The target is a ferredoxin from Bacteroidota.

Target sequence: MAKPNPQLISAIERTVLKLQTGAPYEWGHMGACNCGNLAQELTKLTKGEIHQYAMQRHGDWNEQLIDYCPTSGYPMDLMISKMIDAGLSIDDLAHLERLSDQTILRQIPKERRDKMNQNSREDVILYMQTWANLLREKWIENQEISDALRVEKKLNQPALV

Starting binder sequence: NSAQQAFGLRLSVYIFENEFKKAKTPEEKEKVRQEAKAFMEKYGEYMTPVTKELHQKLYKYMN

In silico complex, binder last:
């Protein structure tokens, strides 16, 4: 499971909100799409970032192709790279596609999790909200431990507080 | 929508590669090969040309 951080937690919660508010969702007819919704929230790429990525590859066209999303025009490998930079592993992404992380599923009542369908909007919402809640809980716990250690072992300085 | 679907299909190359490299037993490796083949058969026509090529190359690597 990904390391908790505010950027990832916020992106998951925004994705849940978009799914809850009834935006068009055609998951399930075309395969692996759960990560794409999260990617839109994590990787709000600007035209400047896309342009800079294209220029890094070359000032001229070559045989090395960038795999662009045919609808959005976004470079898909850059989007994946930014998701990894946000703390997601490939395992986290595979689990999101399948709704299969056992640490997350254990928070869901057995009868409900036994019926989980990776192609269901409602089940993706439940899984992702549960995931965000776990990450938030762990983030808070980590901050409390870090604060306690800082107070006990390190000199307090106003510039650091 | 189709942007999210195109992204997920590109991402699946990373997912299958990672699962194959993590697989330790012949049975686990065979399961990944079967899942990747079934995935390509089911969704190949919706992939970009680059994504389709990467899936085909990955499948050769796994065999």
């Amino acid at each position: 499971m990904a390391k908790p951080n505010p950027q990832l937690i916020s992106a998951i919660e925004r994705t849940v909100l978009k799914l809850q508010t009834g935006a068009p969702y055609e998951w399930g007819h075309m395969g692996a799409c759960n990560c794409g919704n999260l990617a839109q929230e994590l990787t709000k790429l600007t035209k400047g970032e896309i342009h800079q990525y294209a220029m890094q590859r070359h000032g001229d066209w070559n045989e090395q192709l960038i795999d662009y999303c045919p609808t959005s025009g976004y470079p898909m490998d850059l989007m994946i790279s930014k998701m990894i930079d946000a703390g997601l592993s490939i395992d986290d992404l595979a689990h999101l596609e399948r709704l299969s992380d056992q640490t997350i599923l254990r928070q869901i009542p057995k009868e409900r999790r036994d019926k989980m369908n990776q192609n269901s909007r409602e089940d993706v919402i439940l899984y992702m909200q549960t995931w965000a809640n776990l990450l938030r809980e762990k983030w808070i716990e980590n901050q409390e431990i870090s604060d306690a250690l800082r107070v006990e072992k390190k000199l307090n300085q106003p510039a650091l507080v | 929508n189709s942007a999210q679907q195109a992204f997920g299909l590109r991402l699946s190359v990373y997912i299958f590669e990672n699962e194959f490299k993590k697989a330790k037993t012949p049975e686990e490796k065979e399961k990944v090969r079967q899942e990747a083949k079934a995935f390509m058969e089911k969704y190949g026509e919706y992939m970009t040309p680059v994504t389709k090529e990467l899936h085909q190359k990955l499948y050769k690597y796994m065999n």

All structures, and all gains or losses in binding, are computed rather than measured.

## Step 1: Ala6Gly/Tyr14Phe

In the binder's first helix, Ala6 rests on target Pro70, while Tyr14 hydrogen-bonds to target Asp77 and lies against Ile80 and Ile90. Predicted binding is reduced, so the starting design remains the running best. No reliable pose emerges. Glycine may loosen the helix, and phenylalanine lacks the hydrogen-bonding hydroxyl.

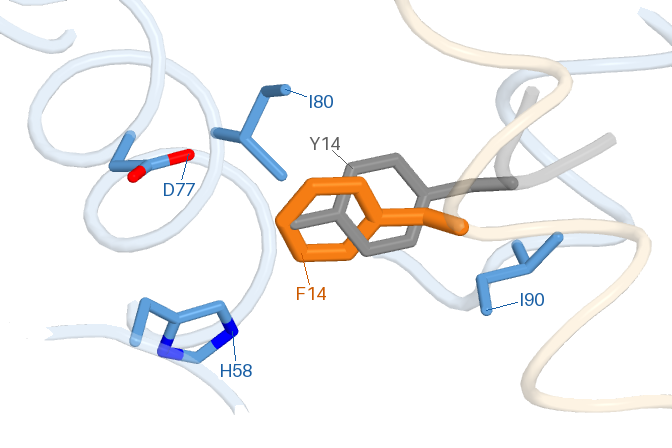
Tyr14Phe, old side chain gray and new orange, with target His58, Asp77, Ile80 and Ile90 in blue. Dashes in these pictures mark polar contacts in a single prediction; the discussion ignores those that don't recur across predictions.

## Step 2: Tyr43Leu

Tyr43, in the binder's second helix, contacts target Met30 and Gly31. Leucine greatly reduces predicted binding, and the binder cannot be placed with confidence. The smaller, branched side chain probably fails to replace the ring against the target or within the binder.

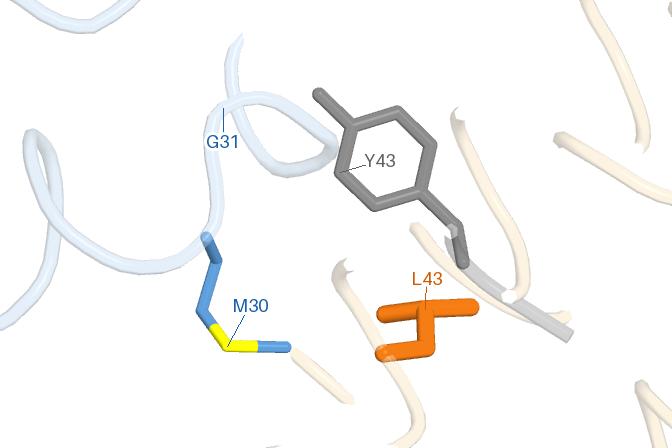
Tyr43Leu beside target Met30 and Gly31.

## Step 3: Gln4Asn/Thr48Ser

Binder Gln4 touches target Gly36 and Asn37 and hydrogen-bonds to Gln40; binder loop residue Thr48 bonds to target Asp67 and touches Pro70. Predicted binding is improved, giving a new running best. Asn4 hydrogen-bonds to both Asn37 and Gln40, and Ser48 keeps the Asp67 bond. The shorter amide may fit better, outweighing some lost packing, although neither substitution is tested alone.

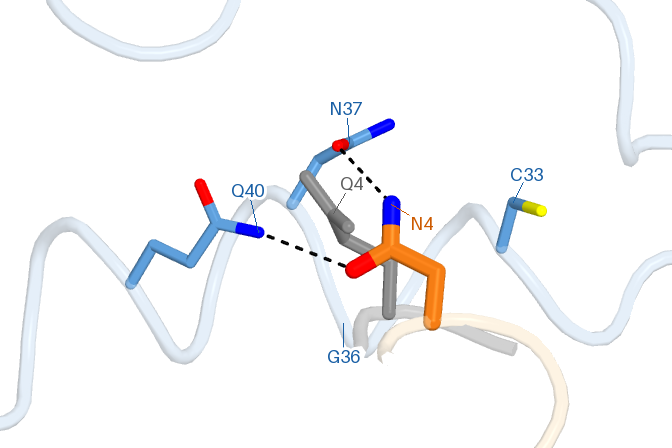
Gln4Asn among target Cys33, Gly36, Asn37 and Gln40.

## Step 4: Gln5Leu/Glu19Arg

Binder Gln5 grazes target His29, Met30 and Cys33, and binder Glu19 lies near the target's like-charged Asp91. The pair sharply reduces predicted binding and leaves the pose uncertain. Arginine might be repelled by target Arg98, Glu19's salt-bridge partner in the starting design.

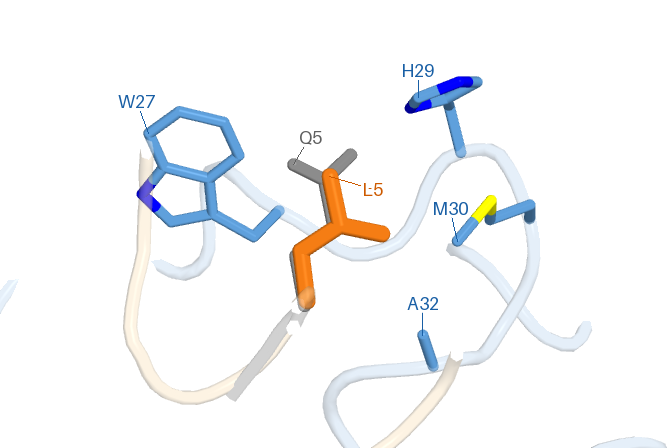
Gln5Leu, overlaid on the earlier pose, near target Trp27, His29, Met30 and Ala32.

## Step 5: Glu17Leu

Glu17, in the binder's first helix, leans on target Trp61. Predicted binding is greatly reduced, with no dependable pose. Leucine ordinarily suits an aromatic neighbour, so this contact does not explain the loss.

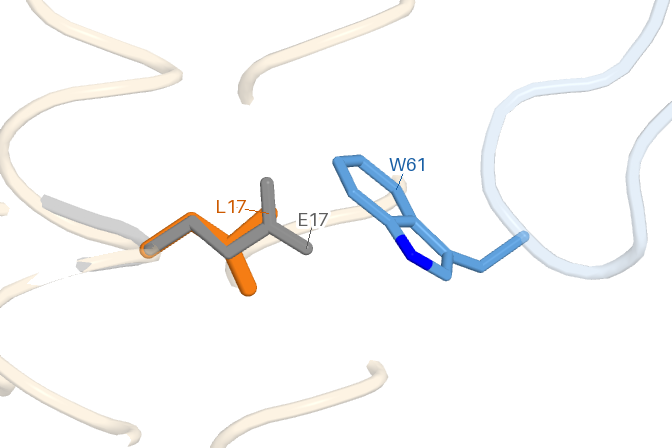
Glu17Leu, overlaid on the earlier pose, beside target Trp61.

## Step 6: Asn1Ile/Tyr43Leu

The binder's terminal Asn1 brushes target Pro24 and Glu26, and its Tyr43 meets target Met30. A large reduction in predicted binding follows, and the complex is poorly defined. Tyr43Leu, damaging alone, could account for this.

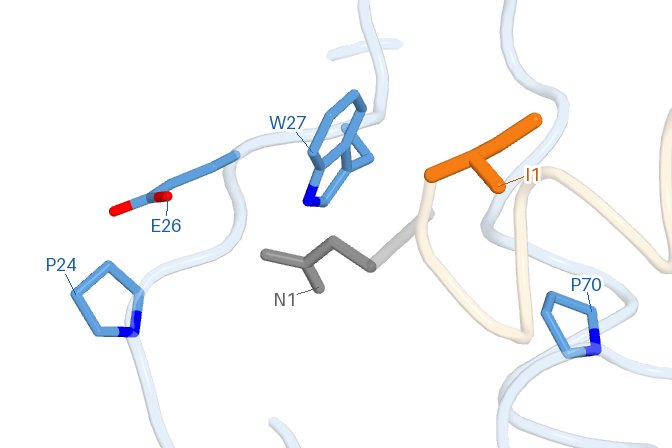
Asn1Ile, overlaid on the earlier pose, near target Pro24, Glu26, Trp27 and Pro70.

## Step 7: Thr51His/Leu54Val

In the binder's third helix, Thr51 hydrogen-bonds to target Asp67, and Leu54 contacts target Asn62 and Leu65. Predicted binding is reduced. His51 keeps the bond, but Val54 makes no lasting contact, and binder Arg10 loses its packing against Asp67. Valine may be too short, or histidine may crowd Arg10.

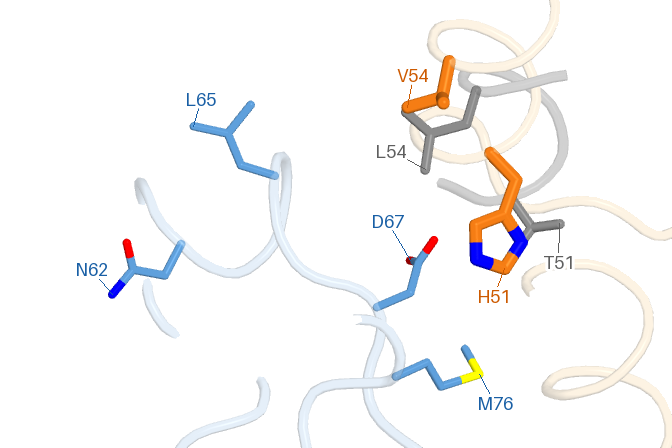
Thr51His/Leu54Val with target Asn62, Leu65, Asp67 and Met76.

## Step 8: Tyr14Arg/Val50Phe

Binder Tyr14 spans target Asp77, Ile80 and Ile90, while binder Val50 touches target Asp67. These substitutions reduce predicted binding. Arg14 forms a salt bridge with Asp77 but gives up Ile90; Phe50 reaches target Leu65, and binder Ser48 loses its Asp67 bond. The new contacts apparently do not repay those lost.

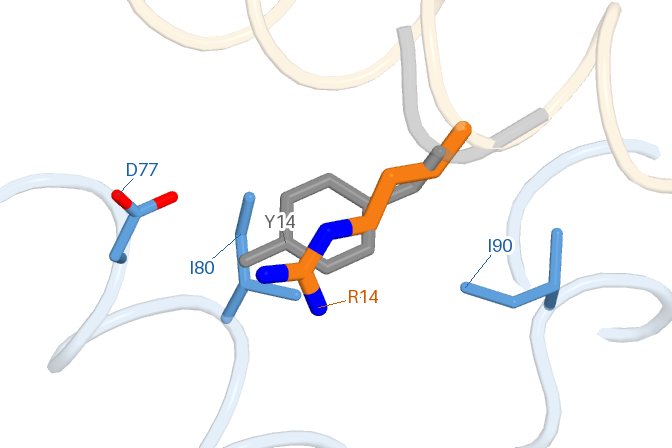
Tyr14Arg facing target Asp77, Ile80 and Ile90.

## Step 9: Asn1Ser

Binder Asn1 has only glancing contact with target Pro24 and Glu26. With serine, predicted binding is improved, and the substitution is carried forward. Ser1 has no stable target partner, so contacts do not explain the gain.

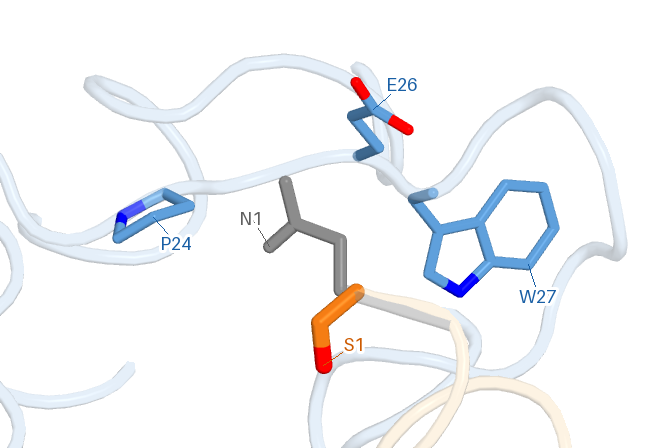
Asn1Ser near target Pro24, Glu26 and Trp27.

## Step 10: Ala6Leu/Tyr14Phe

Binder Ala6 sits against target Pro70 and Met76, and binder Tyr14 bonds to target Asp77 beside Ile80 and Ile90. Predicted binding is strongly reduced, and no trustworthy pose results. The missing hydroxyl may again matter, and leucine may fit poorly in alanine's place.

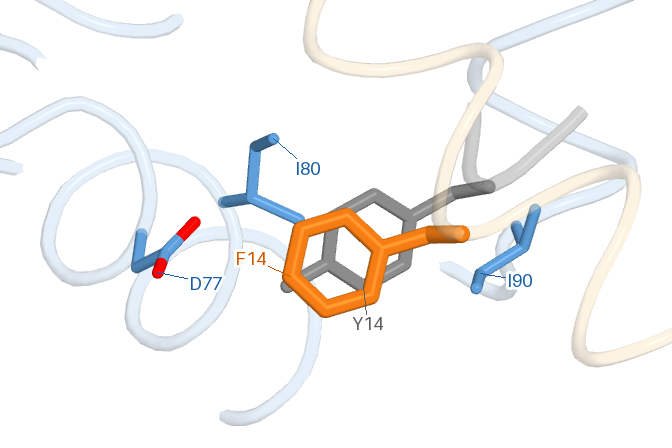
Tyr14Phe facing target Asp77, Ile80 and Ile90.

## Step 11: Tyr14Trp/Asn18Tyr

Binder Tyr14 and Asn18, a helical turn apart, share target Ile90 and hydrogen-bond to target Asp77 and Asp91, respectively. The variant shows greatly reduced predicted binding and no settled placement. Two enlarged side chains could crowd this patch and disrupt both bonds.

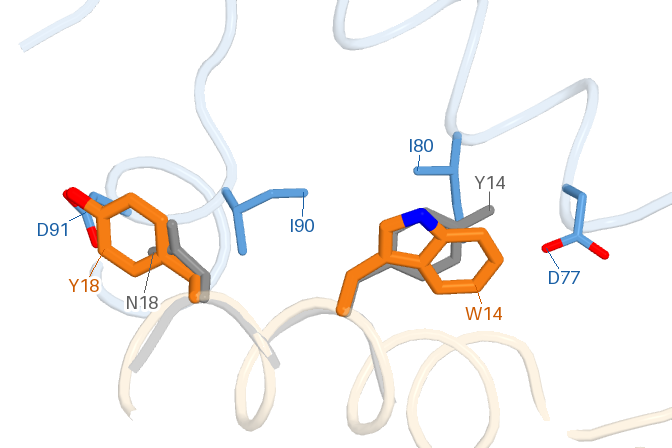
Tyr14Trp/Asn18Tyr, overlaid on the earlier pose, with target Asp77, Ile80, Ile90 and Asp91.

## Step 12: Tyr43Leu/Tyr46Pro

In the binder's second helix, Tyr43 touches target Met30, whereas Tyr46 has no consistent target contact. Predicted binding is heavily reduced, with the pose unresolved. Proline may distort the helix, although Tyr43Leu alone could suffice.

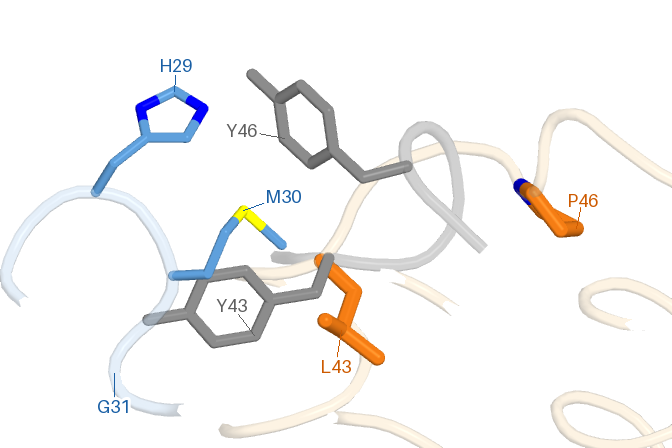
Tyr43Leu/Tyr46Pro, overlaid on the earlier pose, near target His29, Met30 and Gly31.

## Step 13: Leu11Ile/Tyr43Leu

Binder Leu11 nestles among target Cys35, Ile80 and Leu93, and binder Tyr43 adjoins target Met30. Together the substitutions greatly reduce predicted binding, leaving no credible pose. Because Tyr43Leu is present, little can be inferred about isoleucine.

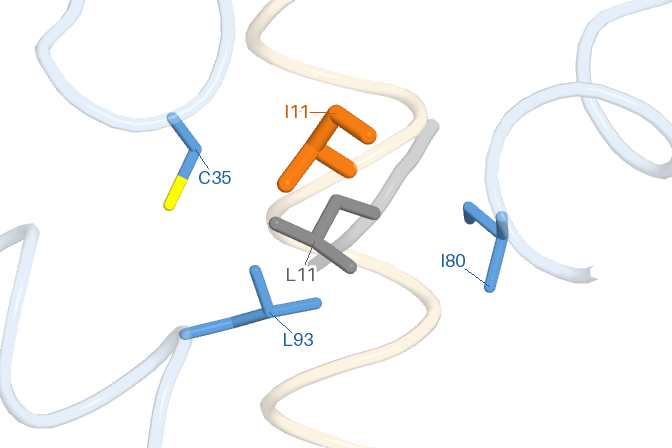
Leu11Ile among target Cys35, Ile80 and Leu93.

## Step 14: Ala6Met/Glu19Asp

Binder Ala6 contacts target Pro70 and Met76, and binder Glu19 forms a salt bridge with target Arg98. Predicted binding is improved, and both substitutions enter the running best. Met6 touches Pro70, and Asp19 keeps the bridge. Elsewhere, binder Lys22 gains packing against target Asp91, and binder Tyr43 hydrogen-bonds to the target Met30 backbone. These adjustments may underlie the gain, which cannot be assigned to either substitution.

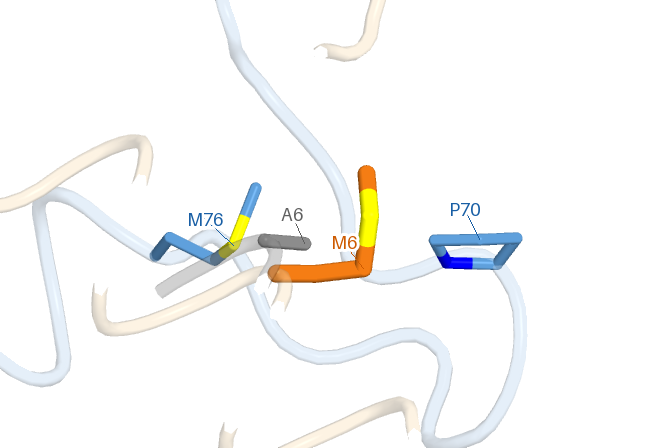
Ala6Met beside target Pro70 and Met76.

## Step 15: Gln5Met/Ser12Gly

In the binder's first helix, Gln5 lies against target Met30 and Cys33, while Ser12 lacks a regular target partner. The result is reduced predicted binding. Met5 retains only Met30, and Gly12, still without stable contact, may destabilize the helix.

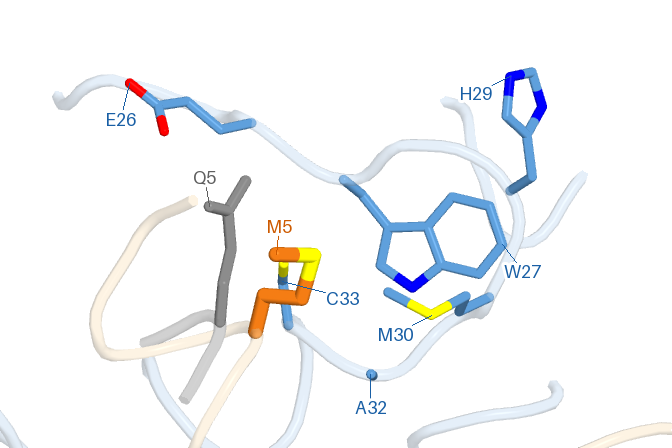
Gln5Met near target His29, Met30, Ala32 and Cys33.

## Step 16: Ser2Pro/Met6Ala

The backbone of binder Ser2 hydrogen-bonds to target Glu26, and binder Met6 rests on target Pro70. Predicted binding is reduced. Ala6 regains target Met76, but Pro2 only skims target Pro70 and Thr71. Proline has no backbone NH to donate, which plausibly costs the Glu26 bond.

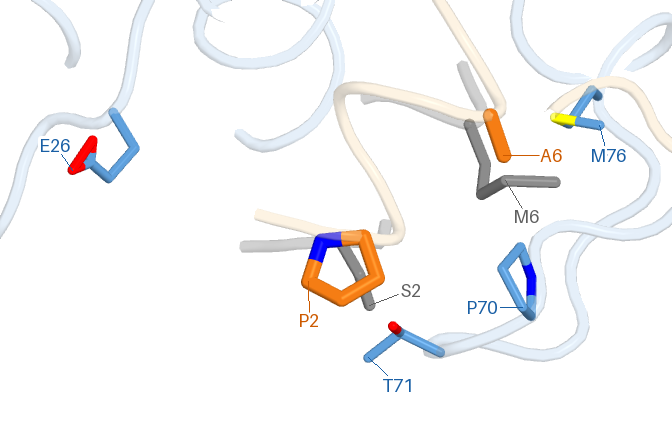
Ser2Pro/Met6Ala with target Glu26, Pro70, Thr71 and Met76.

## Step 17: Met6Ala/Ser12Gly

Binder Met6 meets target Pro70, and binder Ser12 makes no persistent target contact. This combination reduces predicted binding. Ala6 touches target Pro70 and Met76, while binder Gln5 loses target Met30. Glycine within the helix, shared with step 15, is a possible cause.

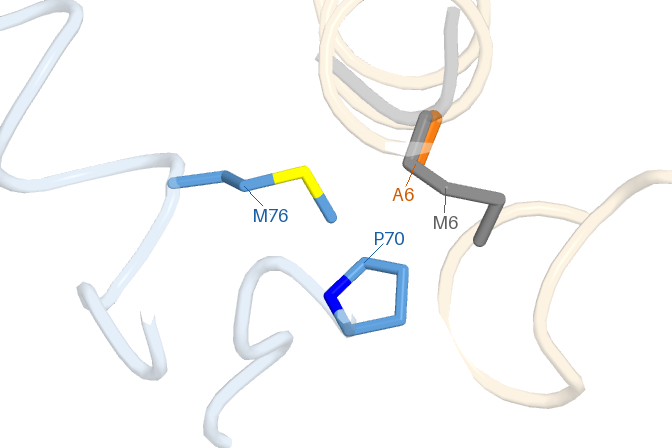
Met6Ala beside target Pro70 and Met76.

## Step 18: Met6Ala/Val50Ala

Binder Met6 contacts target Pro70, and binder Val50 lies on target Leu65 and Asp67. Predicted binding is improved, making this the running best. Ala50 keeps both contacts and Ala6 adds target Met76. Leu65 also gains packing from binder Lys57 and a backbone hydrogen bond from binder Arg10. Since Met6Ala accompanies losses elsewhere, Val50Ala is the likelier contributor, perhaps letting the third helix settle closer, but it is not tested alone.

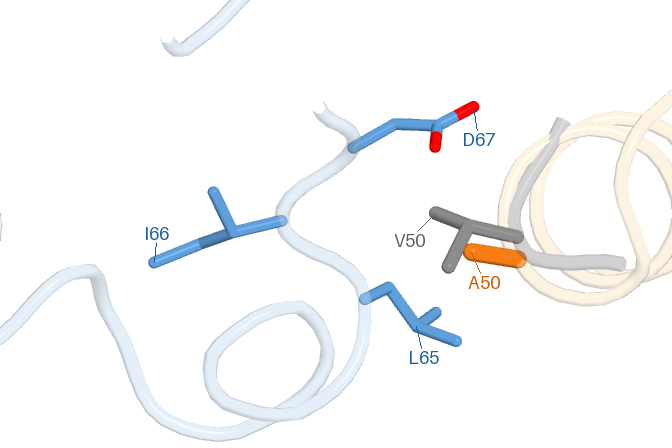
Val50Ala beside target Leu65, Ile66 and Asp67.

## Step 19: Gln5Tyr/Asn18Ser

Binder Gln5 lightly touches target Met30 and Ala32; binder Asn18 contacts target Ile90 and hydrogen-bonds to Asp91. Predicted binding is reduced. Tyr5 rests on Met30 and Ser18 keeps Ile90, but Asp91 loses both that hydrogen bond and its packing with binder Lys22. Serine is probably too short to reach it.

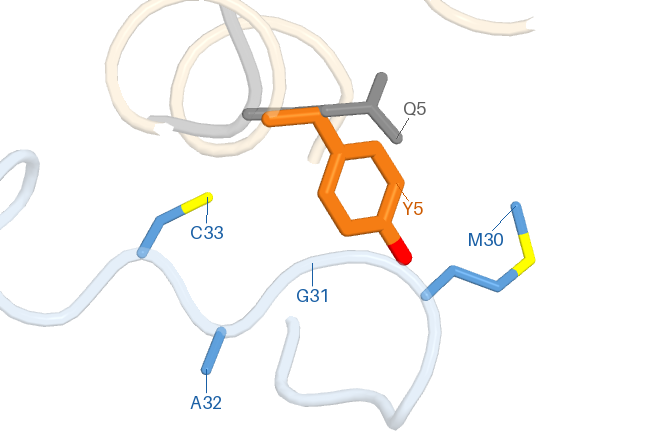
Gln5Tyr near target Met30, Gly31, Ala32 and Cys33.

## Final design and target preferences

The overall best is the step 18 design, Asn1Ser/Gln4Asn/Glu19Asp/Thr48Ser/Val50Ala, with position 6 restored to alanine. Its predicted binding is greatly improved over the start, and its interface is modelled with confidence.

Final binder sequence: SSANQAFGLRLSVYIFENDFKKAKTPEEKEKVRQEAKAFMEKYGEYMSPATKELHQKLYKYMN

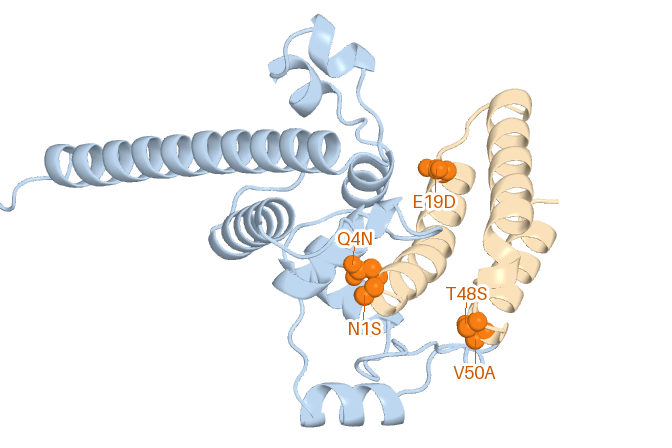
The final complex, target pale blue and binder pale orange, with side chains that differ from the start as orange spheres.

The predictions favor a first helix with a hydrophobic centre and polar flanks. Binder Phe7 and Leu11 cover the target surface around Cys35, Met76, Ile80, Met83 and Leu93. Around them, the binder is best served by a short amide at position 4 for target Asn37 and Gln40, Arg10 and Tyr14 for target Asp77, Asn18 and Lys22 for target Asp91, and an acid at 19 for target Arg98. The roles of Phe7, Arg10 and Lys22 rest on modelled contacts alone.

In and just before the binder's third helix, the favored pattern is small hydroxyl side chains at 48 and 51 for target Asp67, alanine at 50, and leucine at 54 for target Trp61 and Leu65. Serine is preferred to asparagine at the binder's N-terminus.

The clearest substitutions to avoid are Glu17Leu and Tyr43Leu: each alone greatly reduces predicted binding, although neither position is among the final design's main contacts. Paired substitutions argue, less firmly, against replacing binder Gln5 or Tyr14 and against putting glycine or proline in the helices.